Student: The target is a Halobacterial output domain-containing protein from Arthrobacter, possibly just one domain of it, and the binder is a 93-residue minibinder.

Target sequence: MSGITEVFVATHDAAVQRAAALDKALEAIGEGGTQVEIPDAPHTRINGITDWEIERLGQLAGQAVHSVGEDELAIADVASETLYVAPESMVRALADLLAETSDDGAPVLPDVAAAWASEEDMPLSGDAAVESVKRIGELAADAAEDGRQQLYVWSGTESV

Starting binder: DDDDDEDDIRELYDELDDFSDRARRFIDRADRGDYYYFYDDLRRLLDDYQDVRRSMRRRGVRRSRLRDLLSRLRSVYGSLVREYRRYRRRLRR

Predicted complex (target, then binder):
Amino acid sequence: MSGITEVFVATHDAAVQRAAALDKALEAIGEGGTQVEIPDAPHTRINGITDWEIERLGQLAGQAVHSVGEDELAIADVASETLYVAPESMVRALADLLAETSDDGAPVLPDVAAAWASEEDMPLSGDAAVESVKRIGELAADAAEDGRQQLYVWSGTESV
Amino acid sequence: DDDDDEDDIRELYDELDDFSDRARRFIDRADRGDYYYFYDDLRRLLDDYQDVRRSMRRRGVRRSRLRDLLSRLRSVYGSLVREYRRYRRRLRR
């Protein structure tokens, strides 16, 4: 279960390059080195989850905003075993969550974060889960603004 | 959580075994230098990988019951990625 996961915004080629750098950085920790340059990108890092949990969040967001469409992460590039990409419908659902309200006018995002945090073995709860979902929604909104950018998920497995 | 989980787990192991066998045959062909259908075979295997992932999610089995299956699935997928990288390096020479 021990994983390190990043959600980030990039163009396809930049995402593949960043994933390779992240892979090398993870390996370097085991060898005592930490001098791997990671290409810049808007991102958030969550320890203790994998791409599976991000996909689940996207599905919960889609349910909450009544999205129709693909709700699964896809292989971003066969050159990387750690990199996935969110389909446009998932990106839109995550972004829409930032402003989504219930019939009573209450924000929906805290309820989605609570549902996500209640999933089995989740390391986030309370305000930390809300902040993570909010940050992911902001990244999704950034990705949606530029047609050449997408929302990527890098999932690294800790080496013991 | 009960009898349904056990049947679903058994079926997932069967699906994973079938995928693993197809991946091994692909790797064996590539190791012998048989690249005639390399991209077609790889594309099908990537679709198979996604199909197995989807099956694991849709069956509603508890995540804790899926840990071994997920680990094995990722290992097979990693082998495909390594074979692809090996093939691409060969083309550059």

What is the site like?

Tutor: It is acidic, with nonpolar patches. The target presents Asp51, Trp52, Glu53 and Glu55 on a helix, Tyr84 on a strand, and loops spanning Glu72 to Thr82 and Glu120 to Asp121. The binder faces these with its second and third helices. All structures and outcomes here are computed predictions, untested by experiment. Each mutant is compared with the parent sequence, meaning the best design so far.

Student: Were the binder to carry p.Arg53Phe, how would it fare?

Tutor: Likely far worse than the parent sequence. The binder's Arg53, on the second helix, forms salt bridges with the target's Asp51 and Glu55 and rests against target Tyr84. Phenylalanine cannot pair with those acids, which may be why the mutant has no reliable placement.

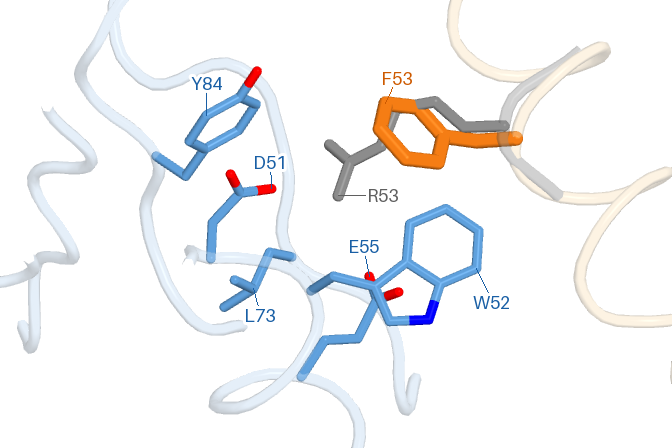
p.Arg53Phe laid onto the parent's pose, with the old side chain gray, the new one orange, and target residues including Asp51, Glu55 and Tyr84 blue. Only one of the repeated predictions is pictured each time, with dashes for its possible hydrogen bonds; some don't hold up in repeat predictions, and the text doesn't count them.

Student: Is p.Arg57Tyr a gain or a loss for binding?

Tutor: A large predicted loss. One helical turn along, the binder's Arg57 lies against target Trp52 and pairs with target Glu55 and Glu72. Tyrosine swaps a flexible cation for a rigid, neutral ring, probably a poor match for those acids, and no convincing complex emerges.

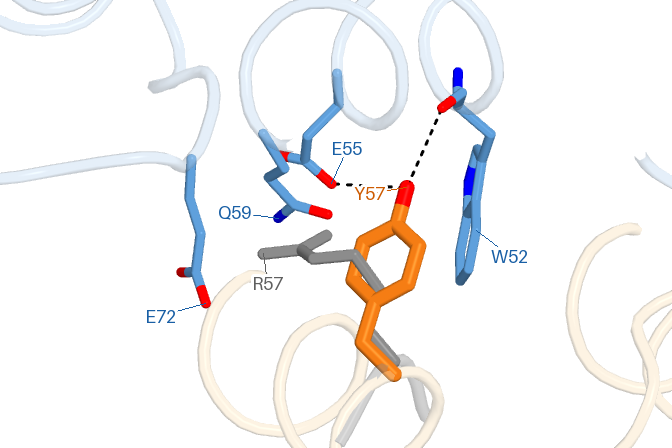
p.Arg57Tyr with target Trp52, Glu55 and Glu72.

Student: After p.Arg57Ser, does the binder attach better?

Tutor: No, it is predicted to attach less well, and its position becomes uncertain. Serine is small and polar, so relieving bulk is evidently not enough. It lacks both arginine's charge and its reach toward target Trp52.

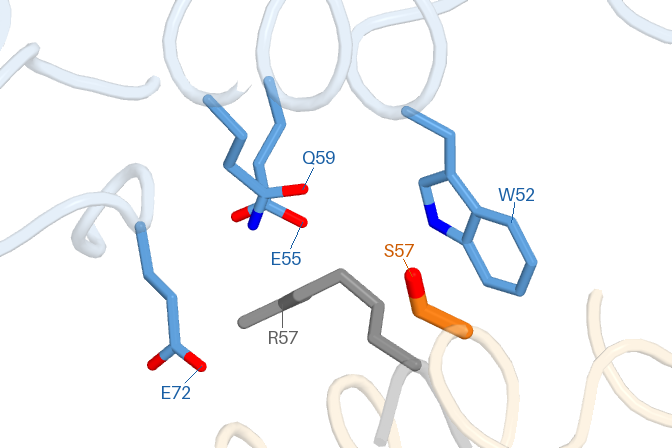
p.Arg57Ser with target Trp52, Glu55 and Glu72.

Student: How would p.Arg57Phe fare?

Tutor: Likely worse than the parent sequence, again without a dependable pose. A ring could in principle cover target Trp52, but apparently cannot make up for the salt bridges. The contacts don't explain why tyrosine suffers more.

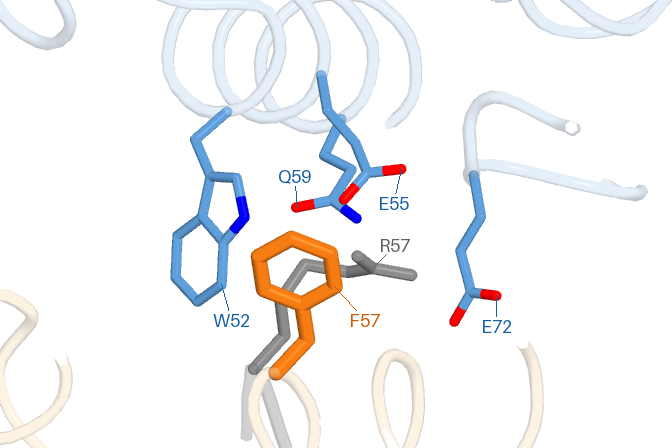
p.Arg57Phe with target Trp52, Glu55 and Glu72.

Student: Is p.Tyr84Arg a gain or a loss?

Tutor: A predicted loss. The binder's own Tyr84, on the third helix, lies over the target's Val78 and Ala79, and the arginine mutant cannot be placed with confidence. That patch is nonpolar, so it presumably suits a ring better than a charge, however acidic the wider site.

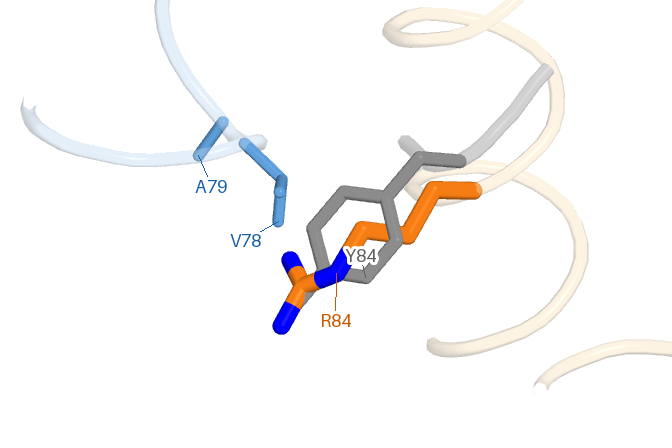
p.Tyr84Arg with target Val78 and Ala79.

Student: Does the binder hold on better after p.Tyr77Asn?

Tutor: No, the prediction is a weaker hold, with no clear docking arrangement. The binder's Tyr77, on the third helix, presses against target Ile75 and Glu81. Short, polar asparagine probably leaves that isoleucine poorly covered.

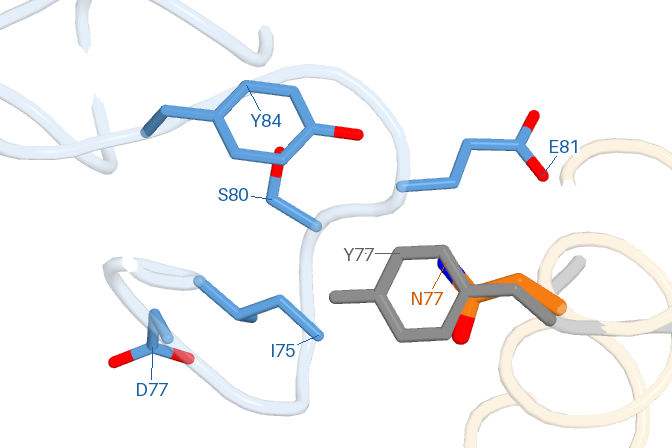
p.Tyr77Asn with target Ile75, Ser80 and Glu81.

Student: How would p.Arg67His compare?

Tutor: Likely on par with the parent sequence. The binder's Arg67, early in the third helix, forms a salt bridge with target Asp121, whereas histidine makes no lasting contact. That bridge seems dispensable, perhaps because water competes for it. The parent stays.

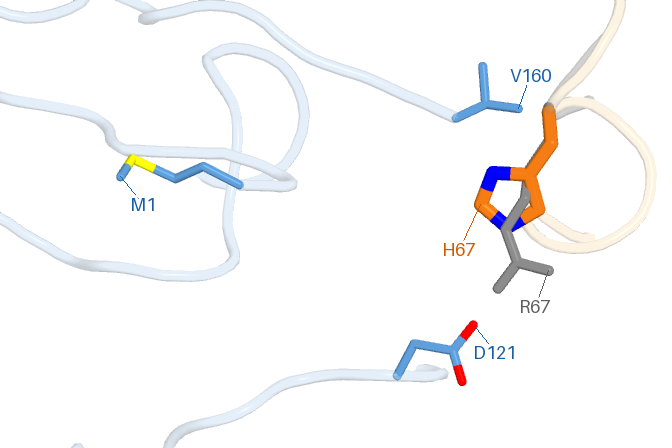
p.Arg67His with target Met1, Asp121 and Val160.

Student: Is p.Ser64Arg a gain or a loss?

Tutor: Seemingly neither; it is a predicted wash. The binder's Ser64, also early in the third helix, hydrogen-bonds to target Glu120, while arginine pairs with target Asp121 instead. One polar contact replaces another, and the edit is not kept.

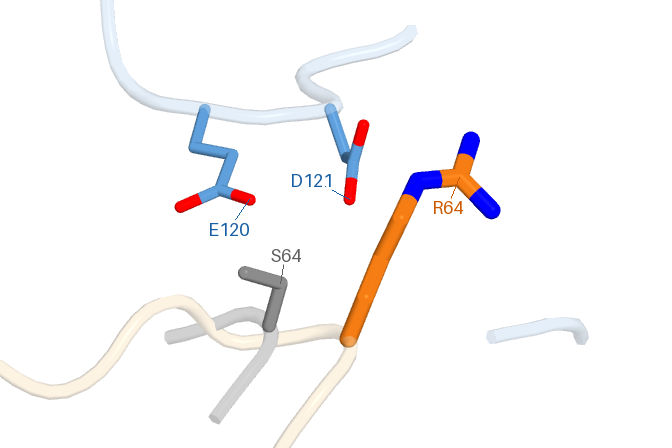
p.Ser64Arg with target Glu120 and Asp121.

Student: After p.Val81Leu, does the binder attach better?

Tutor: No, it is expected to attach less well. The binder's Val81, on the third helix, nestles against the target loop at Ala79, Ser80 and Glu81. Leucine is also nonpolar but longer, and the mutant finds no settled pose, which suggests space is tight.

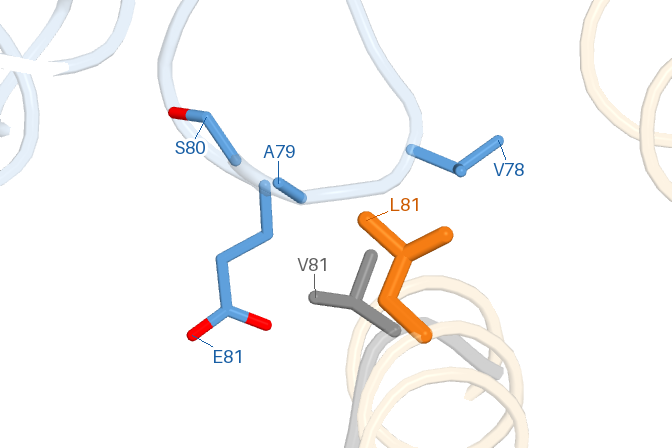
p.Val81Leu with target Ala79, Ser80 and Glu81.

Student: How would the binder fare with p.Val81Arg?

Tutor: Likely worse than the parent sequence, with its placement in doubt. Target Glu81 might seem a natural partner, but arginine is longer still. Together with leucine, this points to a compact side chain against that loop.

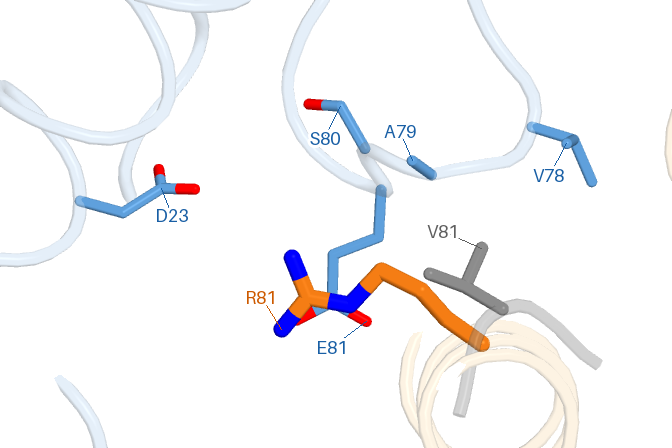
p.Val81Arg with target Ala79, Ser80 and Glu81.

Student: Is p.Arg53Leu a gain or a loss?

Tutor: A large predicted loss, leaving no trustworthy pose. Leucine can mimic arginine's nonpolar stem but offers nothing to target Asp51 and Glu55. Since phenylalanine fares similarly, missing charge is a likelier cause than ring shape.

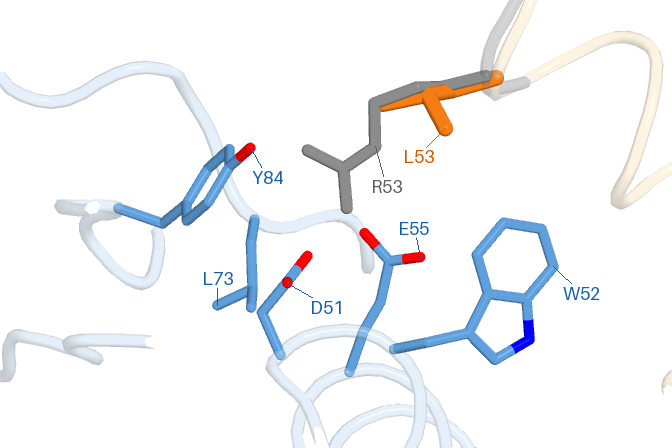
p.Arg53Leu laid onto the parent's pose, with target Asp51, Glu55 and Tyr84.

Student: Does p.Arg57Thr make the binder attach better?

Tutor: No, less well by prediction, and the complex is poorly defined. Threonine is short and neutral, unlikely to reach the target acids that arginine engages. Small and aromatic replacements alike fall short, suggesting this position needs length and positive charge together.

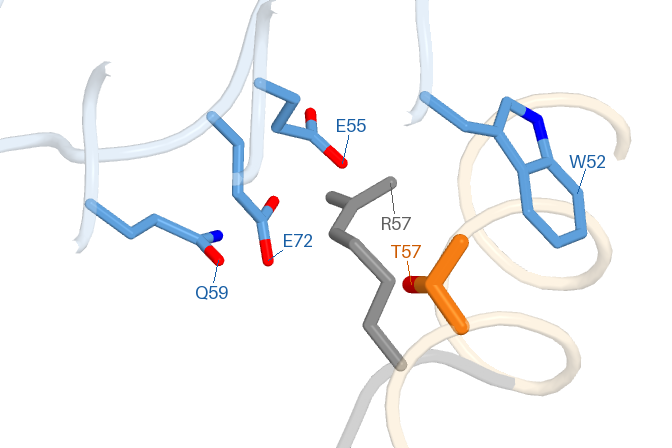
p.Arg57Thr with target Trp52, Glu55 and Glu72.

Student: Were the binder to carry p.Asp5Glu, how would it fare?

Tutor: Likely far better than the parent sequence. Position 5 is in the binder's first helix, and neither residue makes steady contact with the target. Elsewhere, binder Arg57 gains a hydrogen bond to the backbone of target Trp52 and lets go of target Glu72. Glutamate generally favors helices more than aspartate does, but the contacts don't explain so large a gain. This mutant becomes the parent sequence.

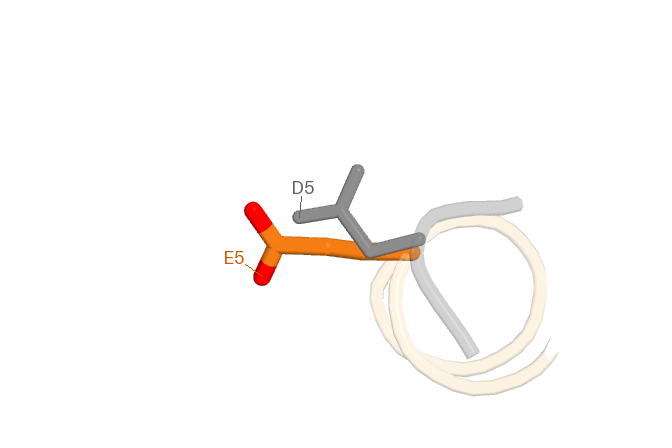
p.Asp5Glu, with no target residue close enough to be drawn.

Student: On that parent, is p.Tyr77Leu a gain or a loss?

Tutor: A large predicted gain. Leucine keeps tyrosine's contacts with target Ile75 and Glu81, giving up a hydrogen bond that this parent makes to the backbone of target Ser80. Binder Arg53 now touches target Trp52, and binder Arg74 lies against target Glu81 and hydrogen-bonds to its backbone. Meanwhile binder Gln50 leaves target Ile75, and binder Arg58 and Arg82 lose salt bridges to target Glu72 and Glu81, respectively.

Given asparagine's result, I infer that the position needs nonpolar bulk, and that leucine supplies it while letting the helices settle more comfortably. The edit joins p.Asp5Glu in the parent sequence.

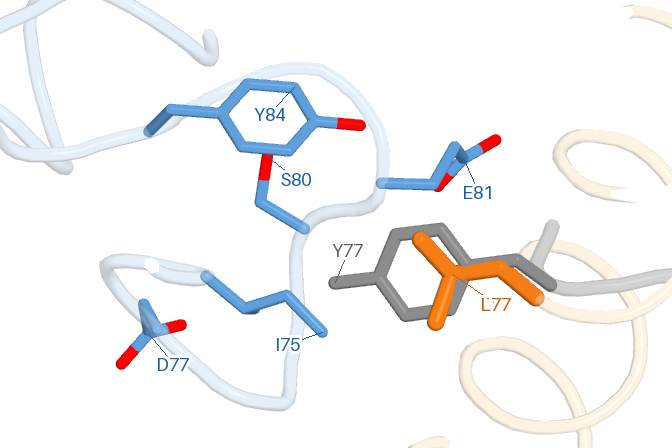
p.Tyr77Leu with target Ile75, Ser80 and Glu81.

Student: After p.Arg53Tyr, does the binder attach better?

Tutor: No, it is predicted to attach far less well, with no credible pose. In this parent, binder Arg53 bridges target Asp51 and Glu55 while touching target Trp52. Tyrosine's hydroxyl apparently cannot stand in for the charge, consistent with the other neutral replacements.

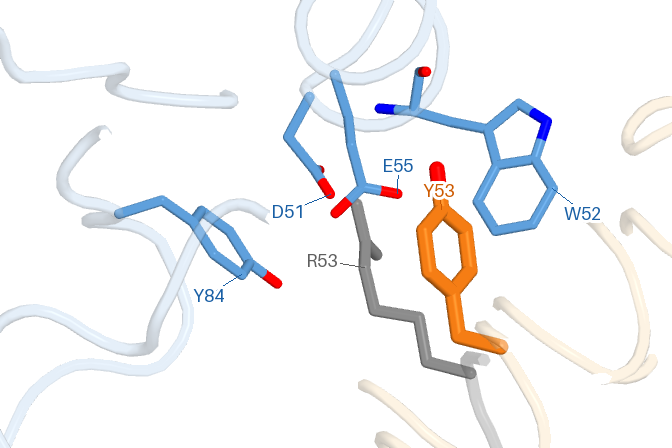
p.Arg53Tyr laid onto the parent's pose, with target Asp51, Trp52 and Glu55.

Student: Which design comes out best overall?

Tutor: The one carrying p.Asp5Glu/p.Tyr77Leu. It is predicted to bind far better than the starting design, with a confidently modelled interface.

Final binder: DDDDEEDDIRELYDELDDFSDRARRFIDRADRGDYYYFYDDLRRLLDDYQDVRRSMRRRGVRRSRLRDLLSRLRSVLGSLVREYRRYRRRLRR

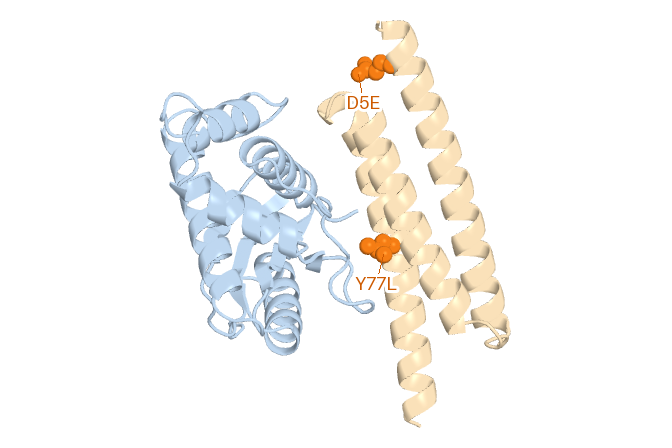
The whole final complex, with the target pale blue, the binder pale orange and the side chains from p.Asp5Glu/p.Tyr77Leu as orange spheres.

Student: So what does this target want from a binder?

Tutor: The predictions favor arginines at binder positions 53 and 57, the first pairing with target Asp51 and Glu55, the second with Glu55, and both touching target Trp52. Binder Met56, Leu66 and Leu70 also surround that tryptophan, though no edit probes them.

Along the target loop from Ile75 to Glu81, they favor well-fitted, uncharged side chains on the binder: leucine at 77, compact valine at 81 and tyrosine at 84. Binder positions 64 and 67 tolerate the changes tried, and glutamate is preferred at 5 for reasons that remain unclear.

They argue against neutral replacements at binder 53 or 57, a short polar residue at 77, longer side chains at 81 and arginine at 84. Positive charge appears to pay where it meets the acids beside target Trp52, rather than everywhere on this acidic surface.